# Minibinder substitutions against a DUF5659 domain-containing protein

The surface covered by the binder was a largely hydrophobic helical face with an exposed loop along one side, on a DUF5659 domain-containing protein from Bacteria candidate phyla. The 92-residue starting minibinder laid its third strand along the loop and its third helix across the face. All structures and binding effects described here were computed, and none was measured.

Target sequence: MDQNKYATTSLALAAAIQLASKSKLLAVEKISSKQSSFVFTETPDLPEIVEKFFKKELLLDAFSYFETLRYIKARLYQEGSEDHG

Starting binder: MSFEELREILAEFAEELAEEGEIEATLTIEAIGEDEDSYEIRITLEDNSLLFEIPKEDMEDEEAVYELLREFAEVLLPDYEISLEEKAKKSQ

Computed backbone of the complex, before any changes:
């Protein structure tokens, strides 16, 4: 794997990667006052998941994606601060 | 419900969501297909789209489905992260 990391500013894609791939969310990094980047481990399945997402072919479980979106949003609200379950 | 009924409900949800969110872009929610236990649905806003499946049983709880679709439509908005920050600052 060339870079070992994949980053996106898209919350929709970040949730899709979190739900559908073996990749792990490493960090949420603020890149401006109003925008953050979601940084994931690069895994062998990740290019396929990203490709399917942009081709509008990635089939997601609705309930799981809804929960994943809420998780990603919670990470964004914390802006790198720890929240605890 | 029948597939035709599903299409009508989804069209109504799309109109309602677009009005509620003052979304000027075209928002569509399409029934793509169905399996034994689930429906396959695509929600599209501008250049962004999500393809998902939802259990047929869950479609009976229209309020829960609408809430889920609202979340999906919001995440497809081009400036969604900006909207989240603004909402958090207002805190009601």
């Amino acid at each position: 794997m060339d870079q070992n990391k994949y980053a996106t500013t898209s919350l929709a894609l970040a949730a899709a990667i979190q739900l559908a791939s073996k990749s792990k969310l490493l960090a949420v990094e603020k890149i401006s006052s109003k925008q953050s980047s979601f940084v994931f481990t690069e895994t062998p399945d990740l290019p396929e998941i990203v490709e399917k997402f942009f081709k509008k072919e990635l089939l997601l479980d609705a309930f799981s994606y809804f929960e994943t979106l809420r998780y990603i949003k919670a990470r964004l609200y914390q802006e790198g601060s720890e929240d605890h379950g | 419900m029948s597939f035709e009924e599903l299409r009508e409900i989804l069209a109504e949800f799309a109109e309602e969501l677009a009005e509620e969110g003052e979304i000027e872009a075209t928002l569509t929610i399409e029934a793509i297909g169905e399996d034994e236990d689930s429906y396959e649905i695509r929600i599209t806003l501008e250049d962004n789209s999500l393809l998902f499946e939802i259990p047929k049983e869950d479609m009976e709880d229209e309020e829960a489905v609408y809430e889920l679709l609202r979340e999906f439509a919001e995440v497809l908005l081009p400036d969604y992260e900006i909207s989240l920050e603004e909402k958090a600052k207002k805190s009601q």

Binder Leu51 and Glu53 formed backbone hydrogen bonds with target Leu60, while binder Phe72 rested against target Ala62, Tyr65, Phe66 and Leu69. Every substitution below was made in the binder, and each variant was compared with its parent, the best design up to that point.

## E71A, V75A and E81D

Together, E71A, V75A and E81D greatly weakened predicted binding. In the binder's third helix, Ala71 lost the glutamate's salt bridge to target Lys73 and its contact with Leu69. Ala75 stayed against target Ala12 and Leu69 but no longer reached Leu11, and Asp81 gained a hydrogen bond to target Tyr77. The binder shifted, and its Tyr80 also left target Leu11. Uncovering that leucine may have contributed, but no single substitution could be blamed. The starting design remained the parent.

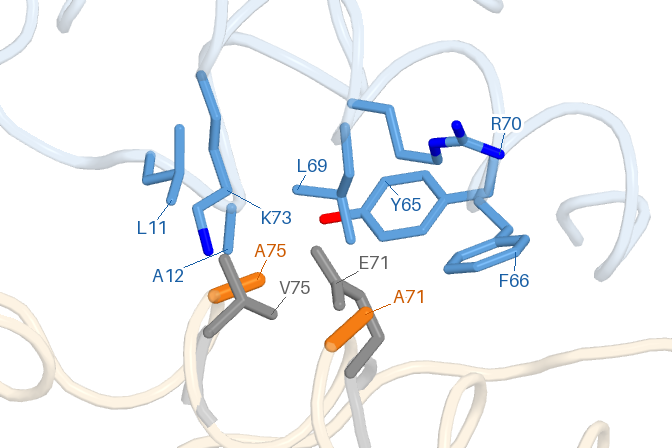
V75A and E71A near target Leu11, Ala12, Phe66, Leu69 and Lys73, with old side chains gray, new ones orange and target residues blue. The close-ups each come from a single predicted structure, whose polar contacts are dashed; the discussion ignores those that don't recur across predictions.

## P78Y

The model suggested that P78Y left affinity for the target higher than before. Pro78, in the binder's third helix, had made no lasting contact, whereas the tyrosine lay against target Leu11 and Leu76. The pose shifted: binder Tyr80 left Leu11, and binder Asp79 gained hydrogen bonds to target Ser10 and the Leu11 backbone. The gain plausibly came from an aromatic ring covering hydrophobic surface together with these new polar contacts. Removing a proline may also have eased the helix. This variant became the parent.

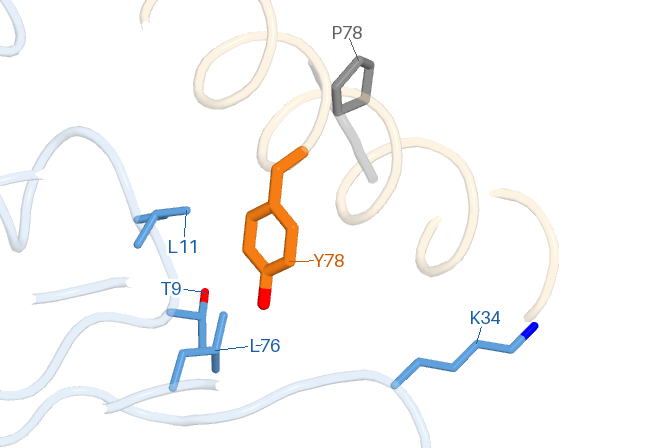
P78Y near target Thr9, Leu11, Lys34 and Leu76, with the old binder laid onto the new pose.

## I9L

For I9L, the model expected binding to hold. Neither isoleucine nor leucine at this position in the binder's first helix made a persistent target contact. Binder Tyr78 lost its contact with target Leu76 at no evident cost, which suggested that this part of its packing was dispensable. The parent was retained.

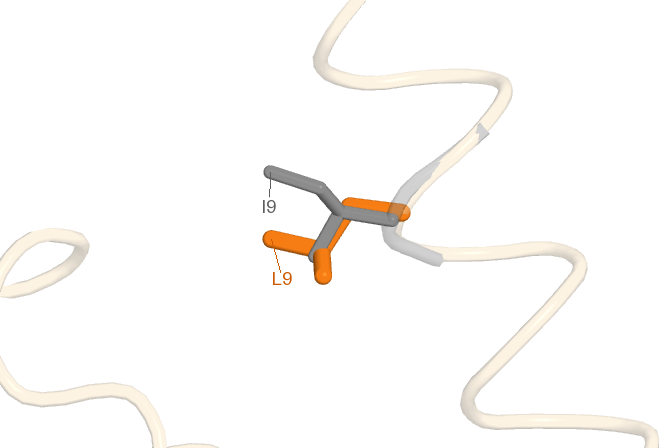
I9L, with no target residue close enough to be drawn.

## S49V, F52L and F72M

With S49V, F52L and F72M, the binder was predicted to bind the target no differently. On the third strand, Val49 touched target Lys56 as the serine had, and Leu52 kept target Ala62 but lost Leu60. In the third helix, Met72 retained target Tyr65 and Phe66 while giving up Ala62 and Leu69. Both replacements for phenylalanine were still hydrophobic, which may explain why the reduced coverage was tolerated. The variant was not carried forward.

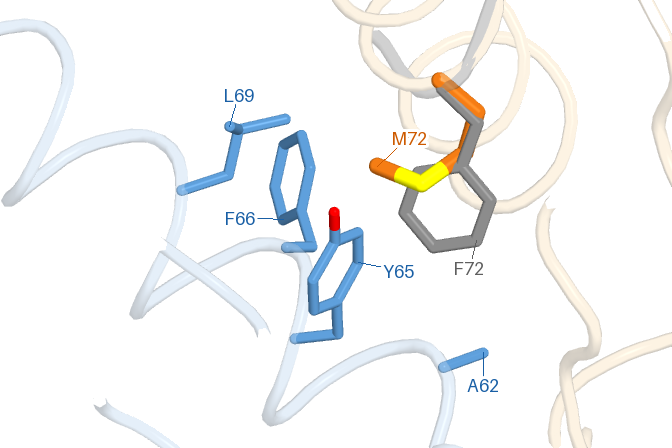
F72M beside target Ala62, Tyr65, Phe66 and Leu69.

## D47E

In this model, D47E appeared to leave the binder no better or worse at binding the target. Asp47, in a binder loop, had made a hydrogen bond to target Lys56 that involved the backbone. The longer glutamate only grazed that lysine, so the bond seemed to contribute little. The parent stayed unchanged.

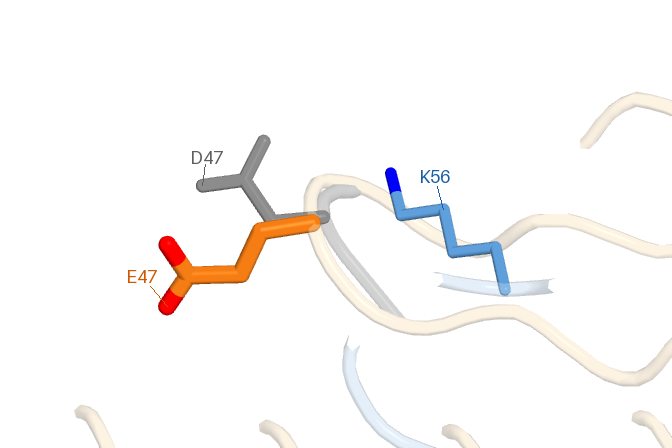
D47E beside target Lys56.

## L51T

Predicted binding with L51T held. Leu51, on the binder's third strand, had lain across target Glu57, Leu58 and Leu59. Threonine gave up that packing but formed a hydrogen bond to the target Lys56 backbone, while binder Asp47 lost its bond to the same residue. The backbone pairing with target Leu60 survived and may have mattered more than the side chain. Threonine was not adopted.

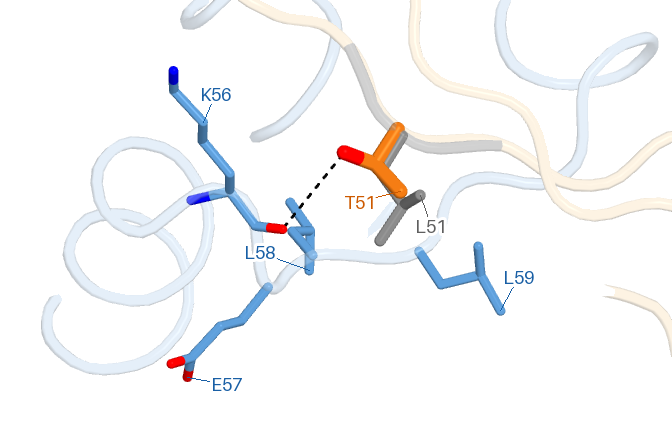
L51T alongside target Lys56, Glu57, Leu58 and Leu59.

## F52L

On its own, F52L had no appreciable effect on predicted binding. As in the earlier combination, this third-strand leucine touched target Ala62 but not Leu60, and binder Glu53 no longer sat close to the like-charged target Asp61. An aromatic ring was apparently unnecessary here. The parent kept its phenylalanine.

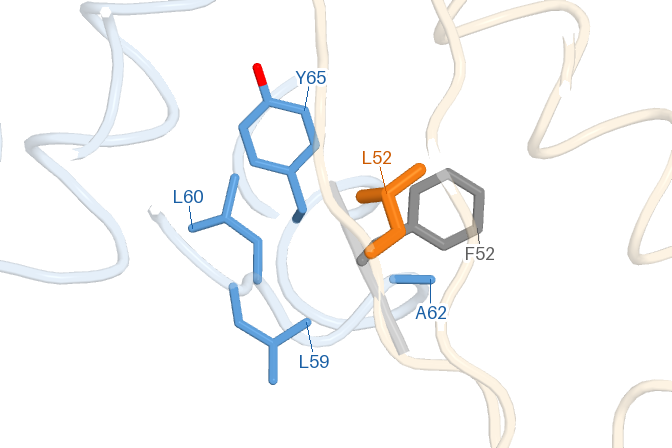
F52L near target Leu59, Leu60, Ala62 and Tyr65.

## L51I

The model suggested that L51I left affinity where it was. Isoleucine kept target Leu59, exchanged Glu57 and Leu58 for Lys56, and preserved the backbone pairing with Leu60. Like threonine, it is branched near the backbone and suits a strand. The tolerance of both pointed to an interaction carried mostly by the main chain. The parent was again retained.

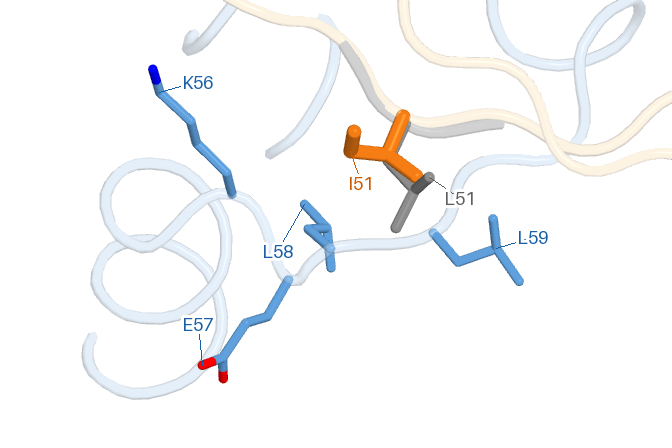
L51I alongside target Lys56, Glu57, Leu58 and Leu59.

## D58E

For D58E, the model expected binding to stay level. In the binder's second helix, both aspartate and glutamate leaned against target Phe63. The extra methylene preserved the charge and found no new partner, consistent with the lack of change. The substitution was not kept.

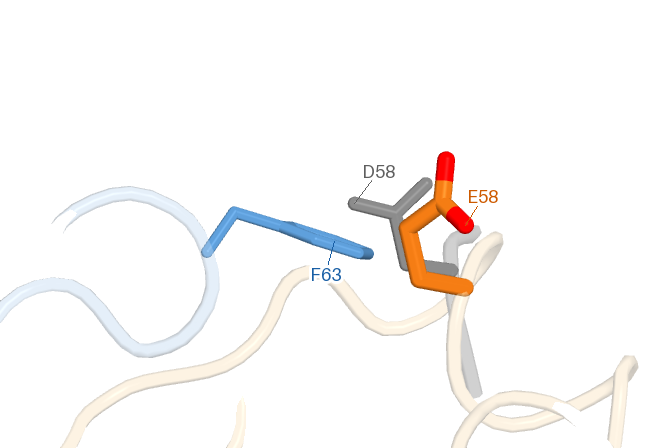
D58E beside target Phe63.

## E86N

E86N was predicted to make the binder neither stronger nor weaker. Glu86, near the end of the binder's third helix, had only brushed target Gln35, and asparagine formed a hydrogen bond to it. A peripheral bond competes with water, which may be why it brought no clear gain. The parent stood.

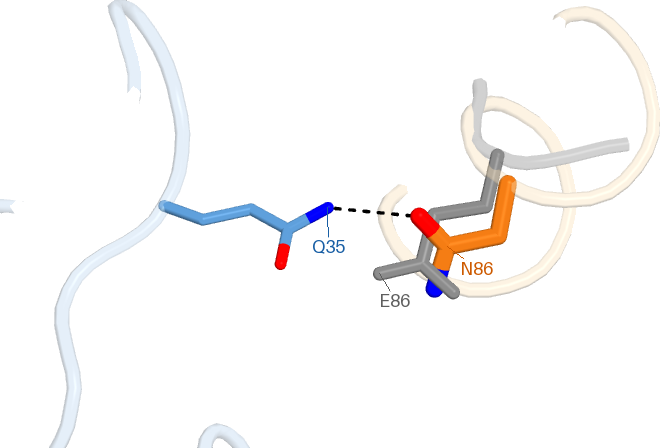
E86N beside target Gln35.

## F13Q, F52V and E71A

In this model, F13Q, F52V and E71A together appeared to leave binding about the same. Position 13, in the binder's first helix, had no regular target contact before or after. Val52 kept target Ala62 and lost Leu60, as leucine had. Ala71 kept target Phe66 but lost Leu69 and the salt bridge to Lys73. That salt bridge therefore looked dispensable in this parent, and its loss was a doubtful explanation for the first variant's large decline. None of these substitutions was retained.

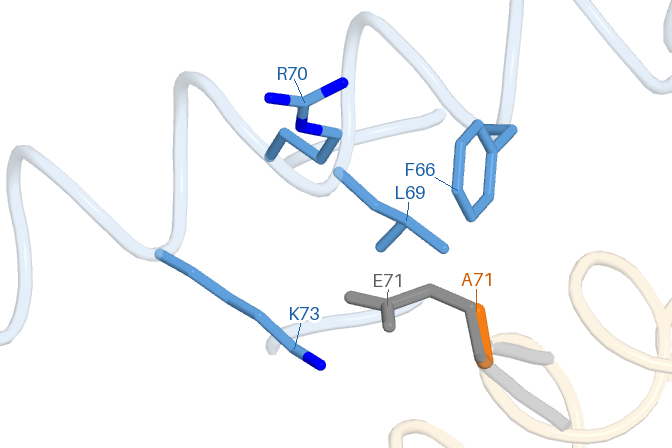
E71A near target Phe66, Leu69, Arg70 and Lys73.

## D79K

Predicted binding with D79K worsened sharply. Asp79, in the binder's third helix, had hydrogen-bonded to target Ser10 and to the backbone of Leu11 and Ala12. Lysine lost those bonds and made only glancing contact with target Ser10 and Phe54. Binder Tyr78 also left target Leu76.

Target Leu11 and Ala12 lie at the start of a helix, where exposed backbone NH groups and a partial positive charge favor a carboxylate. The aspartate probably capped this helix, which a long, positively charged lysine could not do. The parent kept Asp79.

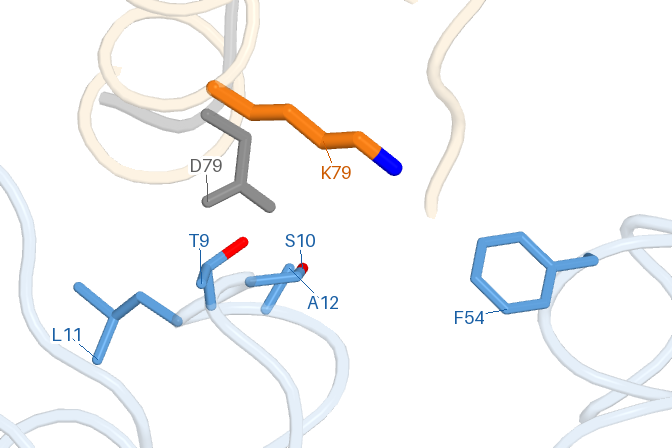
D79K near target Thr9, Ser10, Leu11, Ala12 and Phe54.

## E40F, I54S and V75I

Combined, E40F, I54S and V75I weakened predicted binding. Phe40, on the binder's second strand, touched target Leu59 as the glutamate had, and Ile75 kept the valine's contacts with target Leu11, Ala12 and Leu69. On the third strand, Ser54 largely lost the isoleucine's packing against target Ala62 and Phe63. Elsewhere, binder Phe52 gained target Tyr65, and binder Tyr78 exchanged target Leu76 for a hydrogen bond to the Lys34 backbone.

A small polar residue on a hydrophobic patch was a plausible cause, as was extra bulk at position 75, but neither was tested alone. The variant was set aside.

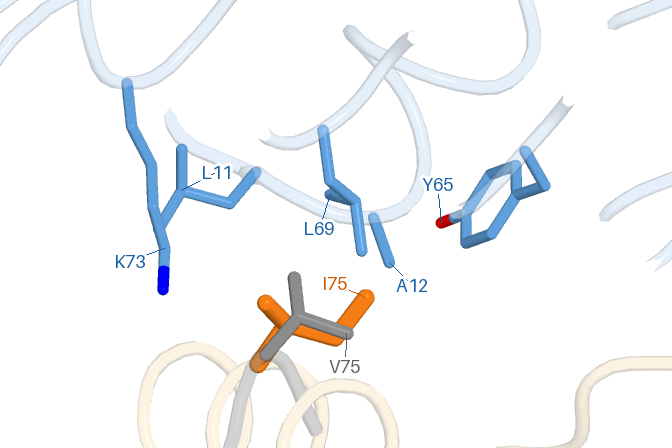
V75I among target Leu11, Ala12, Tyr65, Leu69 and Lys73.

## E40Q, E53T and E86D

The model suggested that E40Q, E53T and E86D left affinity essentially unchanged. Gln40 loosened the contact with target Leu59, and Asp86 remained marginal to target Gln35. Thr53 kept its contact with Leu59 and its backbone bonds to target Leu60 and Ala62, while removing a negative charge near target Asp61. Binder Phe52 lost target Leu60, and binder Tyr78 lost target Leu76. Any relief of repulsion was apparently small or offset, and the parent was retained.

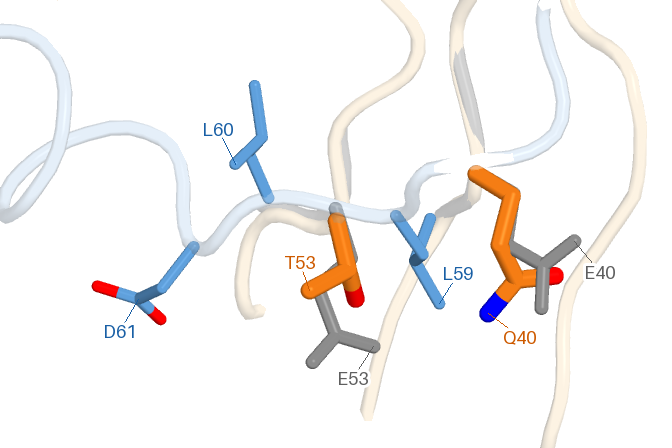
E53T and E40Q near target Leu59, Leu60 and Asp61.

## L51I, Y78Q and E86N

For L51I, Y78Q and E86N together, the model expected binding to fall. Ile51 touched target Lys56 and kept the backbone pairing with Leu60, though it lost Glu57, Leu58 and Leu59. Asn86 only skimmed target Gln35. Gln78 scarcely reached target Leu11 and missed Leu76, both of which the tyrosine had covered.

Because L51I and E86N had each been neutral alone, Y78Q was the likeliest cause. Glutamine also avoids proline's helical strain, so the result suggested that the ring itself mattered. The parent kept Tyr78.

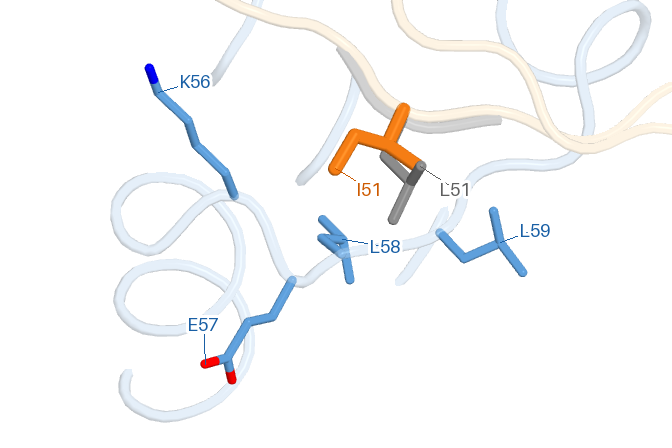
L51I alongside target Lys56, Glu57, Leu58 and Leu59.

## E12R, E40F and V75A

E12R, E40F and V75A were predicted to make the binder bind the target better. Position 12, in the first helix, stayed clear of the target. Phe40 kept the contact with target Leu59, and Ala75 retained target Leu11 and Leu69 while losing Ala12. Binder Glu53 was no longer close to target Asp61, although that had also happened in neutral and worse variants.

The contacts did not explain the gain. Phenylalanine might suit Leu59 better than glutamate, and alanine might fit more easily now that Tyr78 covered Leu11. However, E40F and V75A had each appeared in a worse combination, and none of these substitutions was isolated. This variant became the parent.

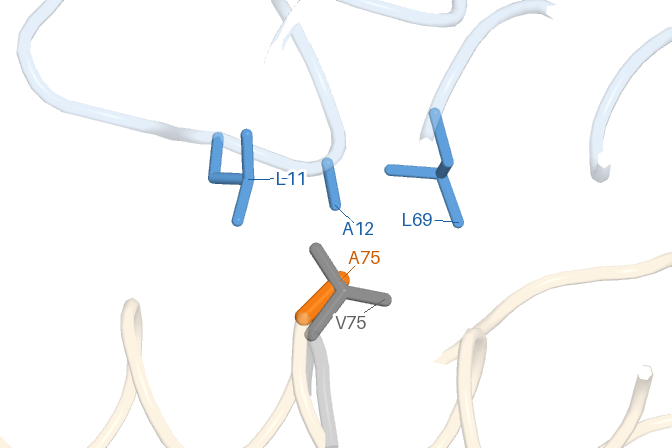
V75A near target Leu11, Ala12 and Leu69.

## The resulting design

The best design overall carried E12R, E40F, V75A and P78Y. It was predicted to bind far better than the starting design, and its interface was modelled with confidence.

Final binder: MSFEELREILARFAEELAEEGEIEATLTIEAIGEDEDSYFIRITLEDNSLLFEIPKEDMEDEEAVYELLREFAEALLYDYEISLEEKAKKSQ

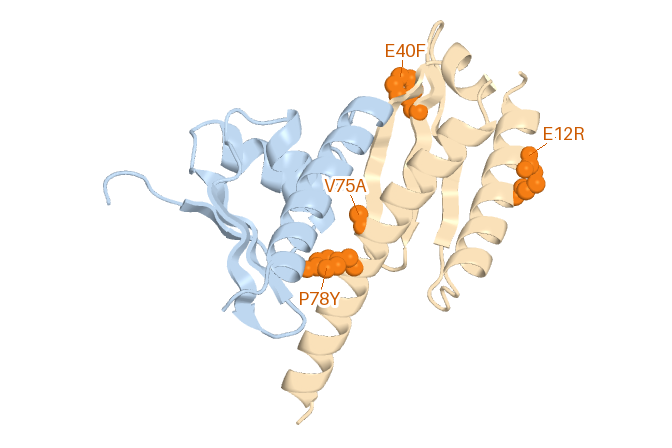
The whole final complex, with the target pale blue, the binder pale orange and the side chains that differ from the start as orange spheres.

## What the predictions favored on this target

The clearest preferences lay around target Ser10, Leu11 and Ala12. The predictions favored aspartate at binder position 79, hydrogen-bonded to the start of that helix, and tyrosine at 78, covering Leu11. Alanine at 75 belonged to the best combination, although its own contribution remained unknown.

Along the target loop, binder positions 51 and 53 supplied backbone pairing with Leu60 and Ala62 and accepted other strand-friendly side chains. Over target Ala62, Phe63, Tyr65, Phe66 and Leu69, the best design placed hydrophobic residues at binder positions 52, 54, 68 and 72. Leucine or valine was tolerated at 52, and methionine at 72. Binder Phe40 against target Leu59 was a reasonable but unproven choice.

The predictions argued most strongly against lysine at binder position 79 and, from combined substitutions only, against glutamine at 78 and serine at 54 paired with isoleucine at 75. They gave little reason to pursue peripheral polar changes at binder positions 47, 58 or 86.